# Side-chain choices for a minibinder against ribonuclease P protein component 2

The target is ribonuclease P protein component 2 from Pyrococcus furiosus: MSERPKTLPPTLRDKKRYIAFKVISENQFNKDEIKEAIWNACLRTLGELGTAKAKPWLIKFDETTQTGIIRCDRNHVYDVIFSLTLVSDINGNKAIIKVLGVSGTIKRLKRKFLSQFGWR

The starting design is a three-helix minibinder of 68 residues: DLEKAIREFRKSVKRLVSKIKDPGLARDLRTAAQNFVDAVRNGSGDADAKLDRLQSVMERVFEYFLNQ

Modelled complex:
Amino acid sequence: MSERPKTLPPTLRDKKRYIAFKVISENQFNKDEIKEAIWNACLRTLGELGTAKAKPWLIKFDETTQTGIIRCDRNHVYDVIFSLTLVSDINGNKAIIKVLGVSGTIKRLKRKFLSQFGWR
Amino acid sequence: DLEKAIREFRKSVKRLVSKIKDPGLARDLRTAAQNFVDAVRNGSGDADAKLDRLQSVMERVFEYFLNQ
Repeated sequence: MSERPKTLPPTLRDKKRYIAFKVISENQFNKDEIKEAIWNACLRTLGELGTAKAKPWLIKFDETTQTGIIRCDRNHVYDVIFSLTLVSDINGNKAIIKVLGVSGTIKRLKRKFLSQFGWR
Repeated sequence: DLEKAIREFRKSVKRLVSKIKDPGLARDLRTAAQNFVDAVRNGSGDADAKLDRLQSVMERVFEYFLNQ
């Protein structure tokens, strides 16, 4: 008879962190452009193995406000932040990625760092 | 690897500083970047504040390059 423990381990949220950010530029970028820019910034700073361990993933991007949410591994938050903070160009347009804050849940992240941009 | 990320970050700071002819802004970027690295490395409780300062300087750098 196989048994399943009555208590499950903590949810996967304990292994992830969420980074709120804003893109500042004269150009408006779509979600795919920002996804590629984030990935390339991480590859430049962390290499392929480091990026795979950090698991950066663009969860959502609001093209109107140029704000979004990146998920990453909880042990690699600052690796990802170092990768983002000196971006100076996206697709040939001057741009920076401003980190607004970090949280363990999307709910707190939105409330603390994205509500000013109309996120609910 | 955090130390690899710090090394690449410092290289990027040096490249960016080399393009800034405003000596006050160049100094502010170097200082804010180093303070953030130090806070992260030491596990300091003020890493968020150091990041905010660095981002403020980066907004000034963005405006500087737009006005070149």

The site spans a largely hydrophobic helical surface, formed by the target's Tyr78, Ile81, Phe82 and Leu86, and strands carrying its Ile24, Ile96, Lys98 and Val99. Target Thr45 and Leu46 offer a further patch. Every structure and binding outcome here comes from prediction, and none has been measured. Each mutant is compared with the reference, the best design up to that point.

## 1. Ala5Asn/Gln55Phe

What happens with Ala5Asn in helix 1 and Gln55Phe in helix 3? The mutant ranks far worse than the start. Asn5 adds a hydrogen bond to target Asp79, and Phe55 reaches target Ile96 as well as Lys98. However, binder residues 6, 8 and 12 lose their packing, which suggests a poorer seat for helix 1. Neither replacement can be blamed alone.

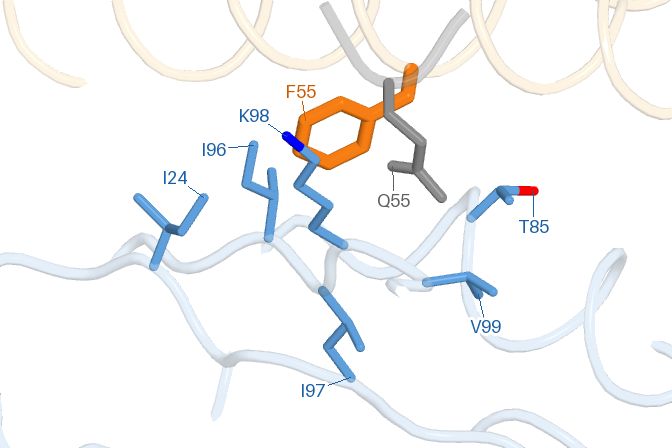
Gln55Phe near target Ile96, Lys98 and Val99, with the old side chain gray, the new one orange and target residues blue. Only one of the repeated predictions is pictured each time, with dashes for its possible hydrogen bonds; a bond that most other predictions lack is treated as absent in the text.

## 2. Lys4Tyr

How does helix 1 take Lys4Tyr? Computed binding goes up, and this becomes the reference. The lysine only grazes target residues 45 to 47, whereas the tyrosine rests against target Leu46. A broad ring probably covers that hydrophobic side chain better than a flexible, charged one can.

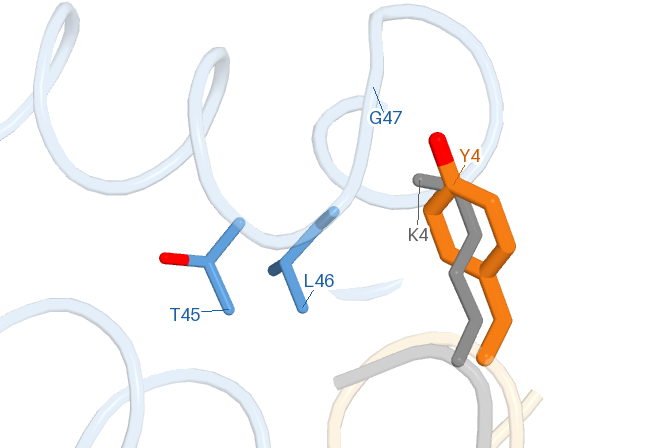
Lys4Tyr beside target Thr45, Leu46 and Gly47.

## 3. Glu8Asn/Ser12Gly

What about Glu8Asn/Ser12Gly, further along the same helix? The pair is expected to enhance affinity, and both are carried forward. Asn8 keeps the glutamate's contact with target Thr45 and adds a hydrogen bond to its backbone. Gly12, like the serine, hardly reaches target Leu86. The new bond is a plausible cause, though the replacements are not tested separately.

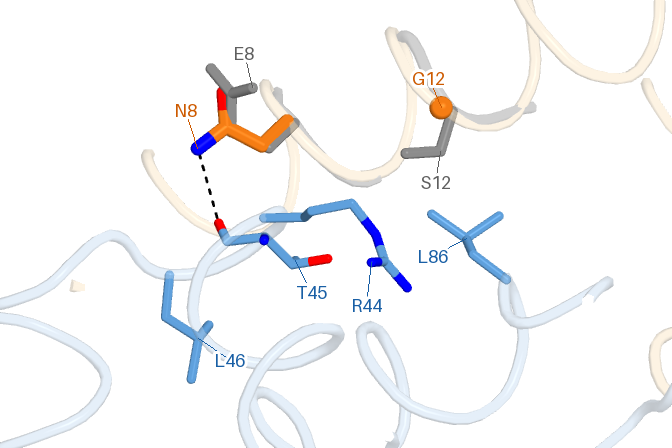
Glu8Asn/Ser12Gly with target Arg44, Thr45, Leu46 and Leu86.

## 4. Ala47Leu/Glu59Asp

Where does Ala47Leu/Glu59Asp, in helix 3, leave the design? It ranks worse and is dropped. Leu47 meets target Tyr78 as the alanine does. Asp59 preserves the salt bridge to target Lys98 but gives up the glutamate's packing against target Ile24 and Ile96. Length may therefore matter here alongside charge, although Leu47 could share the blame.

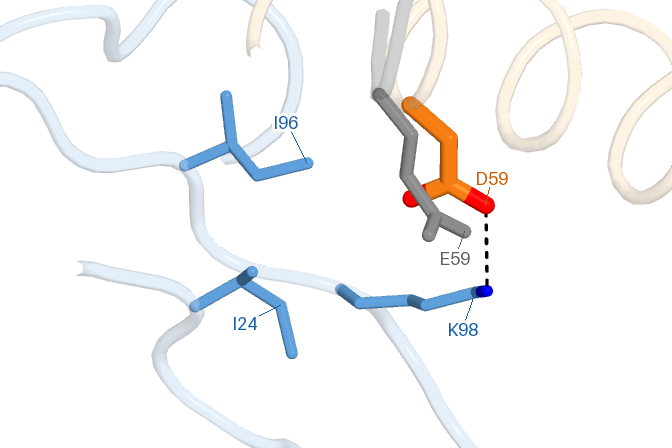
Glu59Asp among target Ile24, Ile96 and Lys98.

## 5. Leu51Tyr/Met58Leu

What does Leu51Tyr/Met58Leu do for helix 3? Computed binding stays about level, so the reference stands. Tyr51 retains contact with target Ile81 and Val99 and hydrogen-bonds to the latter's backbone. Meanwhile binder Gln55 loses its own bond to that backbone, and Leu58 largely withdraws from target Ile96. Gains and losses may cancel.

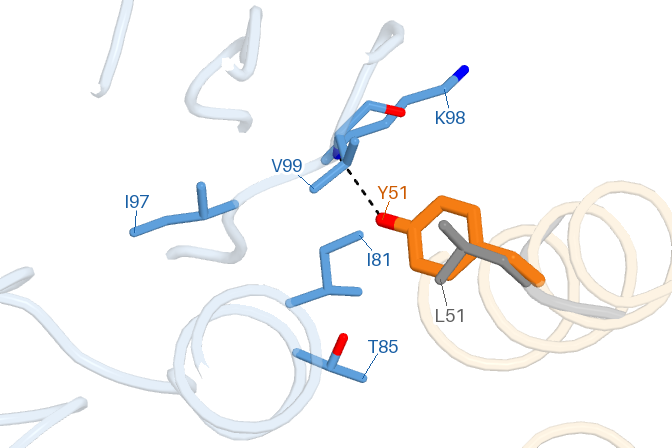
Leu51Tyr near target Ile81, Thr85 and Val99.

## 6. Phe65Asp

How does Phe65Asp, near the end of helix 3, fare? It ranks about the same and is not kept. Ring and acid both lie against target Lys94, and the aspartate forms no salt bridge despite its complementary charge. An aromatic side chain seems dispensable here.

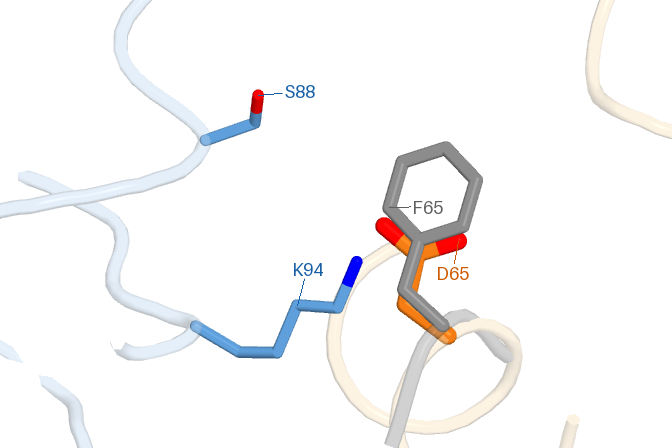
Phe65Asp beside target Ser88 and Lys94.

## 7. Gln55Arg

What follows from Gln55Arg alone? It is expected to reduce affinity greatly, and glutamine stays. Gln55 lies against target Lys98 and Val99 and hydrogen-bonds to the Val99 backbone. Arginine instead bonds to the backbone of target Thr85 and Val87. The binder shifts, and its Tyr4 and Asn8 lose their contacts. The longer side chain apparently finds new partners at the expense of the overall fit.

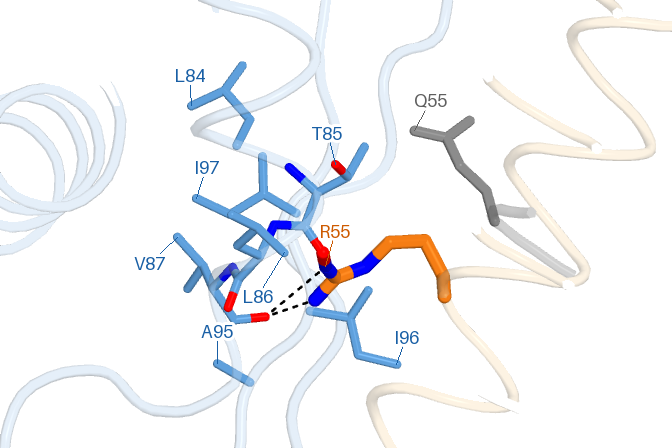
Gln55Arg with target Thr85, Val87 and Ile96.

## 8. Gln55Asn

And Gln55Asn, at the same position? Predicted affinity is essentially unchanged, as is the reference. The shorter amide no longer packs against target Val99, but still bonds to its backbone and touches target Lys98. Set beside arginine, this suggests that a modest amide able to make that bond suits the position.

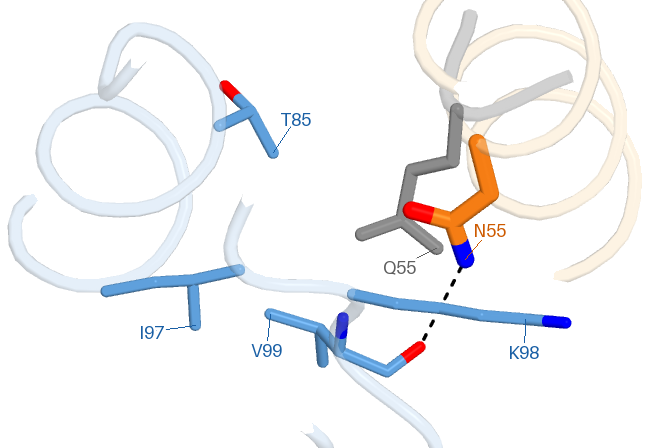
Gln55Asn near target Ile97, Lys98 and Val99.

## 9. Met58Tyr/Glu59Trp

How does helix 3 respond to two aromatics, Met58Tyr/Glu59Trp? Computed binding goes down sharply, and both are discarded. Position 58 trades target Ile96 for Thr85. Trp59 still meets target Ile24 but loses Ile96 and the Lys98 salt bridge, while binder Phe62 parts from target Ile24 and Ser25. Lost charge pairing and added bulk may both contribute.

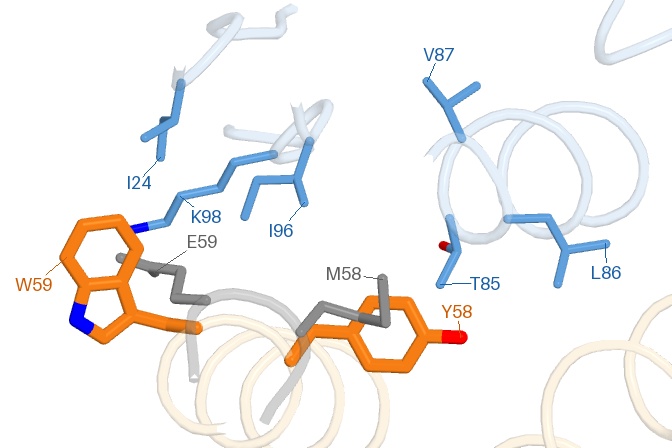
Met58Tyr/Glu59Trp among target Ile24, Thr85, Ile96 and Lys98.

## 10. Leu16Arg/Phe62Tyr

What comes of Leu16Arg in helix 1 with Phe62Tyr in helix 3? The mutant ranks slightly better and becomes the reference. Where leucine scarcely reaches target Leu86, Arg16 hydrogen-bonds to its backbone. Tyr62 lets go of target Ile24, keeps Ser25, Lys94, Ala95 and Ile96, and bonds to the backbone of target Glu26. Either new bond could explain the small gain.

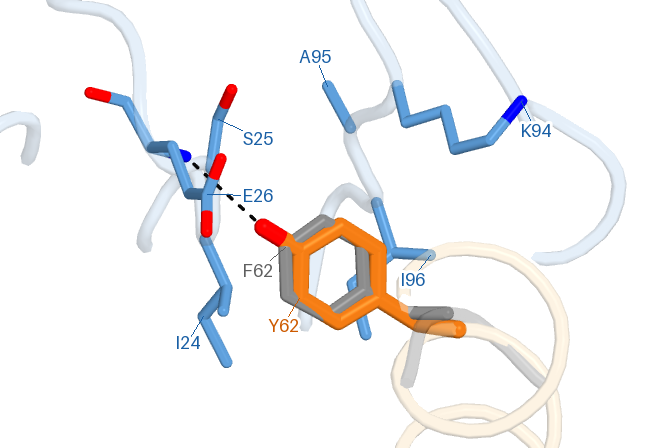
Phe62Tyr with target Ile24, Ser25, Glu26, Lys94, Ala95 and Ile96.

## 11. Tyr4Phe/Arg16Phe

What if helix 1 carries Tyr4Phe/Arg16Phe? The ranking hardly moves, and neither is adopted. Phe4 covers target Leu46 as tyrosine does, suggesting that the ring matters more than the hydroxyl. Phe16 exchanges the arginine's hydrogen bond for packing against target Leu86 and Ser88, perhaps an even trade.

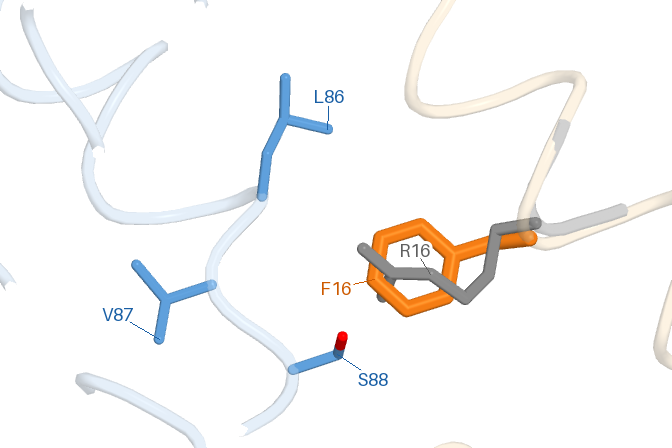
Arg16Phe beside target Leu86, Val87 and Ser88.

## 12. Phe9Leu

What is the effect of Phe9Leu, midway along helix 1? Computed binding goes down, so phenylalanine remains. Both side chains contact target Phe82 and Leu86, but with leucine, binder Val37 loses target Phe82 and binder Gln55 loses its backbone bond. The larger ring may set the binder's position in a way that supports those other contacts.

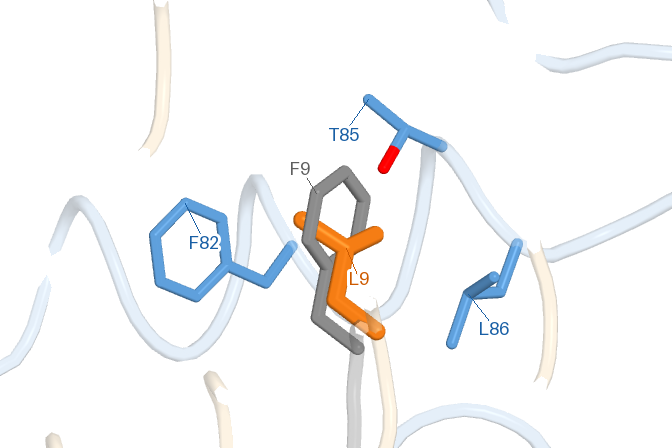
Phe9Leu near target Phe82, Thr85 and Leu86.

## 13. Arg27Gln/Asp46Glu

How do Arg27Gln in helix 2 and Asp46Glu in a loop play out? Expected affinity is about the same, and the reference holds. Neither position makes a lasting contact with the target before or after, which fits the neutral result.

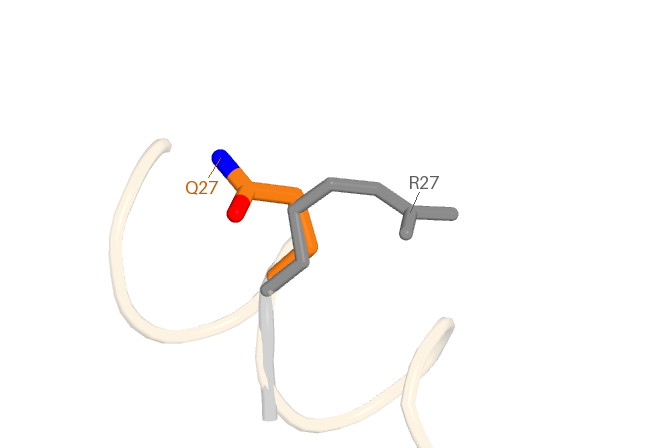
Arg27Gln, with no target residue close enough to be drawn.

## 14. Gly12Tyr/Val40Met

Where does Gly12Tyr/Val40Met, in helices 1 and 2, rank? Far worse, and it is set aside. Unlike glycine, Tyr12 packs against target Leu86, bonding to its backbone and to target Ser88. Met40 keeps the valine's partners, target Tyr78 and Phe82. Yet binder Arg16 loses its hydrogen bond, and binder Phe36 loses target Ile81. One or both larger side chains may crowd the interface.

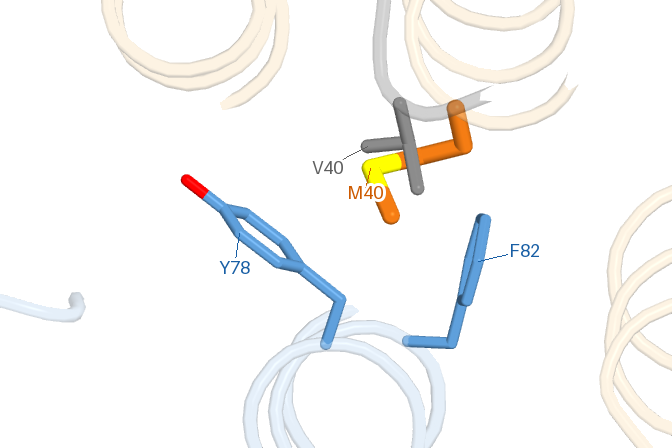
Val40Met beside target Tyr78 and Phe82.

## 15. Gly43Arg/Gln55Asn

What happens when the loop replacement Gly43Arg joins Gln55Asn? Computed binding shows no clear change, and the pair is not retained. Position 43 has no stable target partner with either residue. Asn55 again keeps the contact with target Lys98 and the bond to the backbone of target Val99.

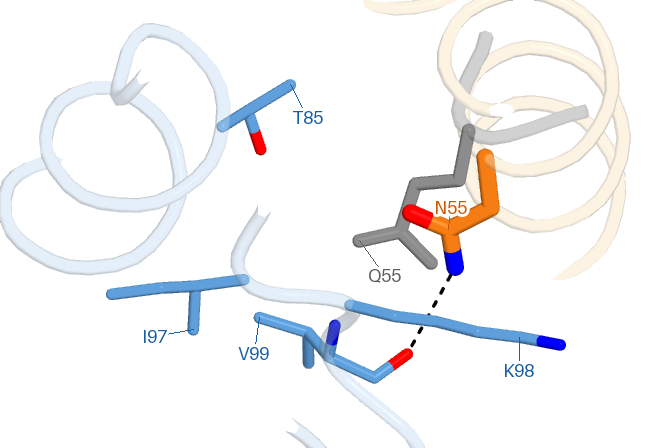
Gln55Asn with target Thr85, Ile97, Lys98 and Val99.

## What does this target want from a binder?

The best design is mutant 10, which carries Lys4Tyr/Glu8Asn/Ser12Gly/Leu16Arg/Phe62Tyr. It ranks far better than the start, and its interface is predicted with confidence.

Its sequence is: DLEYAIRNFRKGVKRRVSKIKDPGLARDLRTAAQNFVDAVRNGSGDADAKLDRLQSVMERVYEYFLNQ

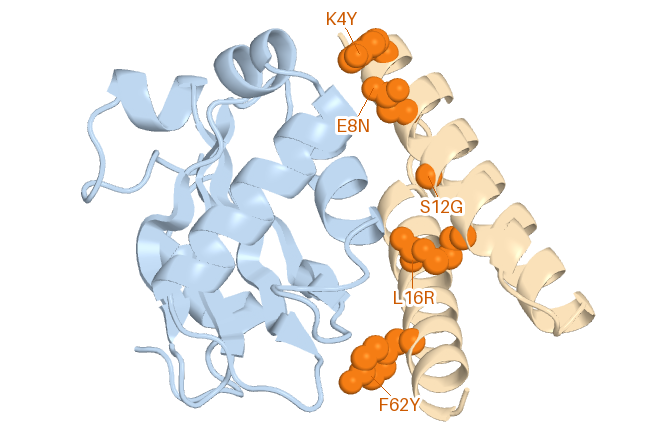
The final complex, with the target pale blue, the binder pale orange and side chains that differ from the start as orange spheres.

The predictions favor a hydrophobic center, where binder Ile6, Phe9, Phe36, Val37, Val40, Ala47 and Leu51 cover the target's Tyr78, Ile81, Phe82 and Leu86. Phenylalanine suits position 9 better than leucine, and an aromatic ring at position 4 extends the packing to target Leu46.

Around that center, the favored designs hydrogen-bond to the target's backbone: binder Asn8 to target Thr45, Arg16 to target Leu86, Gln55 or Asn55 to target Val99, and Tyr62 to target Glu26. The evidence for positions 8, 16 and 62 comes only from paired replacements. Binder Glu59 supplies both packing and a charge to pair with target Lys98, while binder positions 27, 43, 46 and 65 tolerate the changes tried.

The predictions argue against arginine at binder position 55. Less certainly, since these come in pairs, they also disfavor phenylalanine there, aspartate at 59, and added bulk at 12 and 40 or at 58 and 59. Several of the poorest mutants gain hydrogen bonds, so any new contact needs weighing against those it displaces.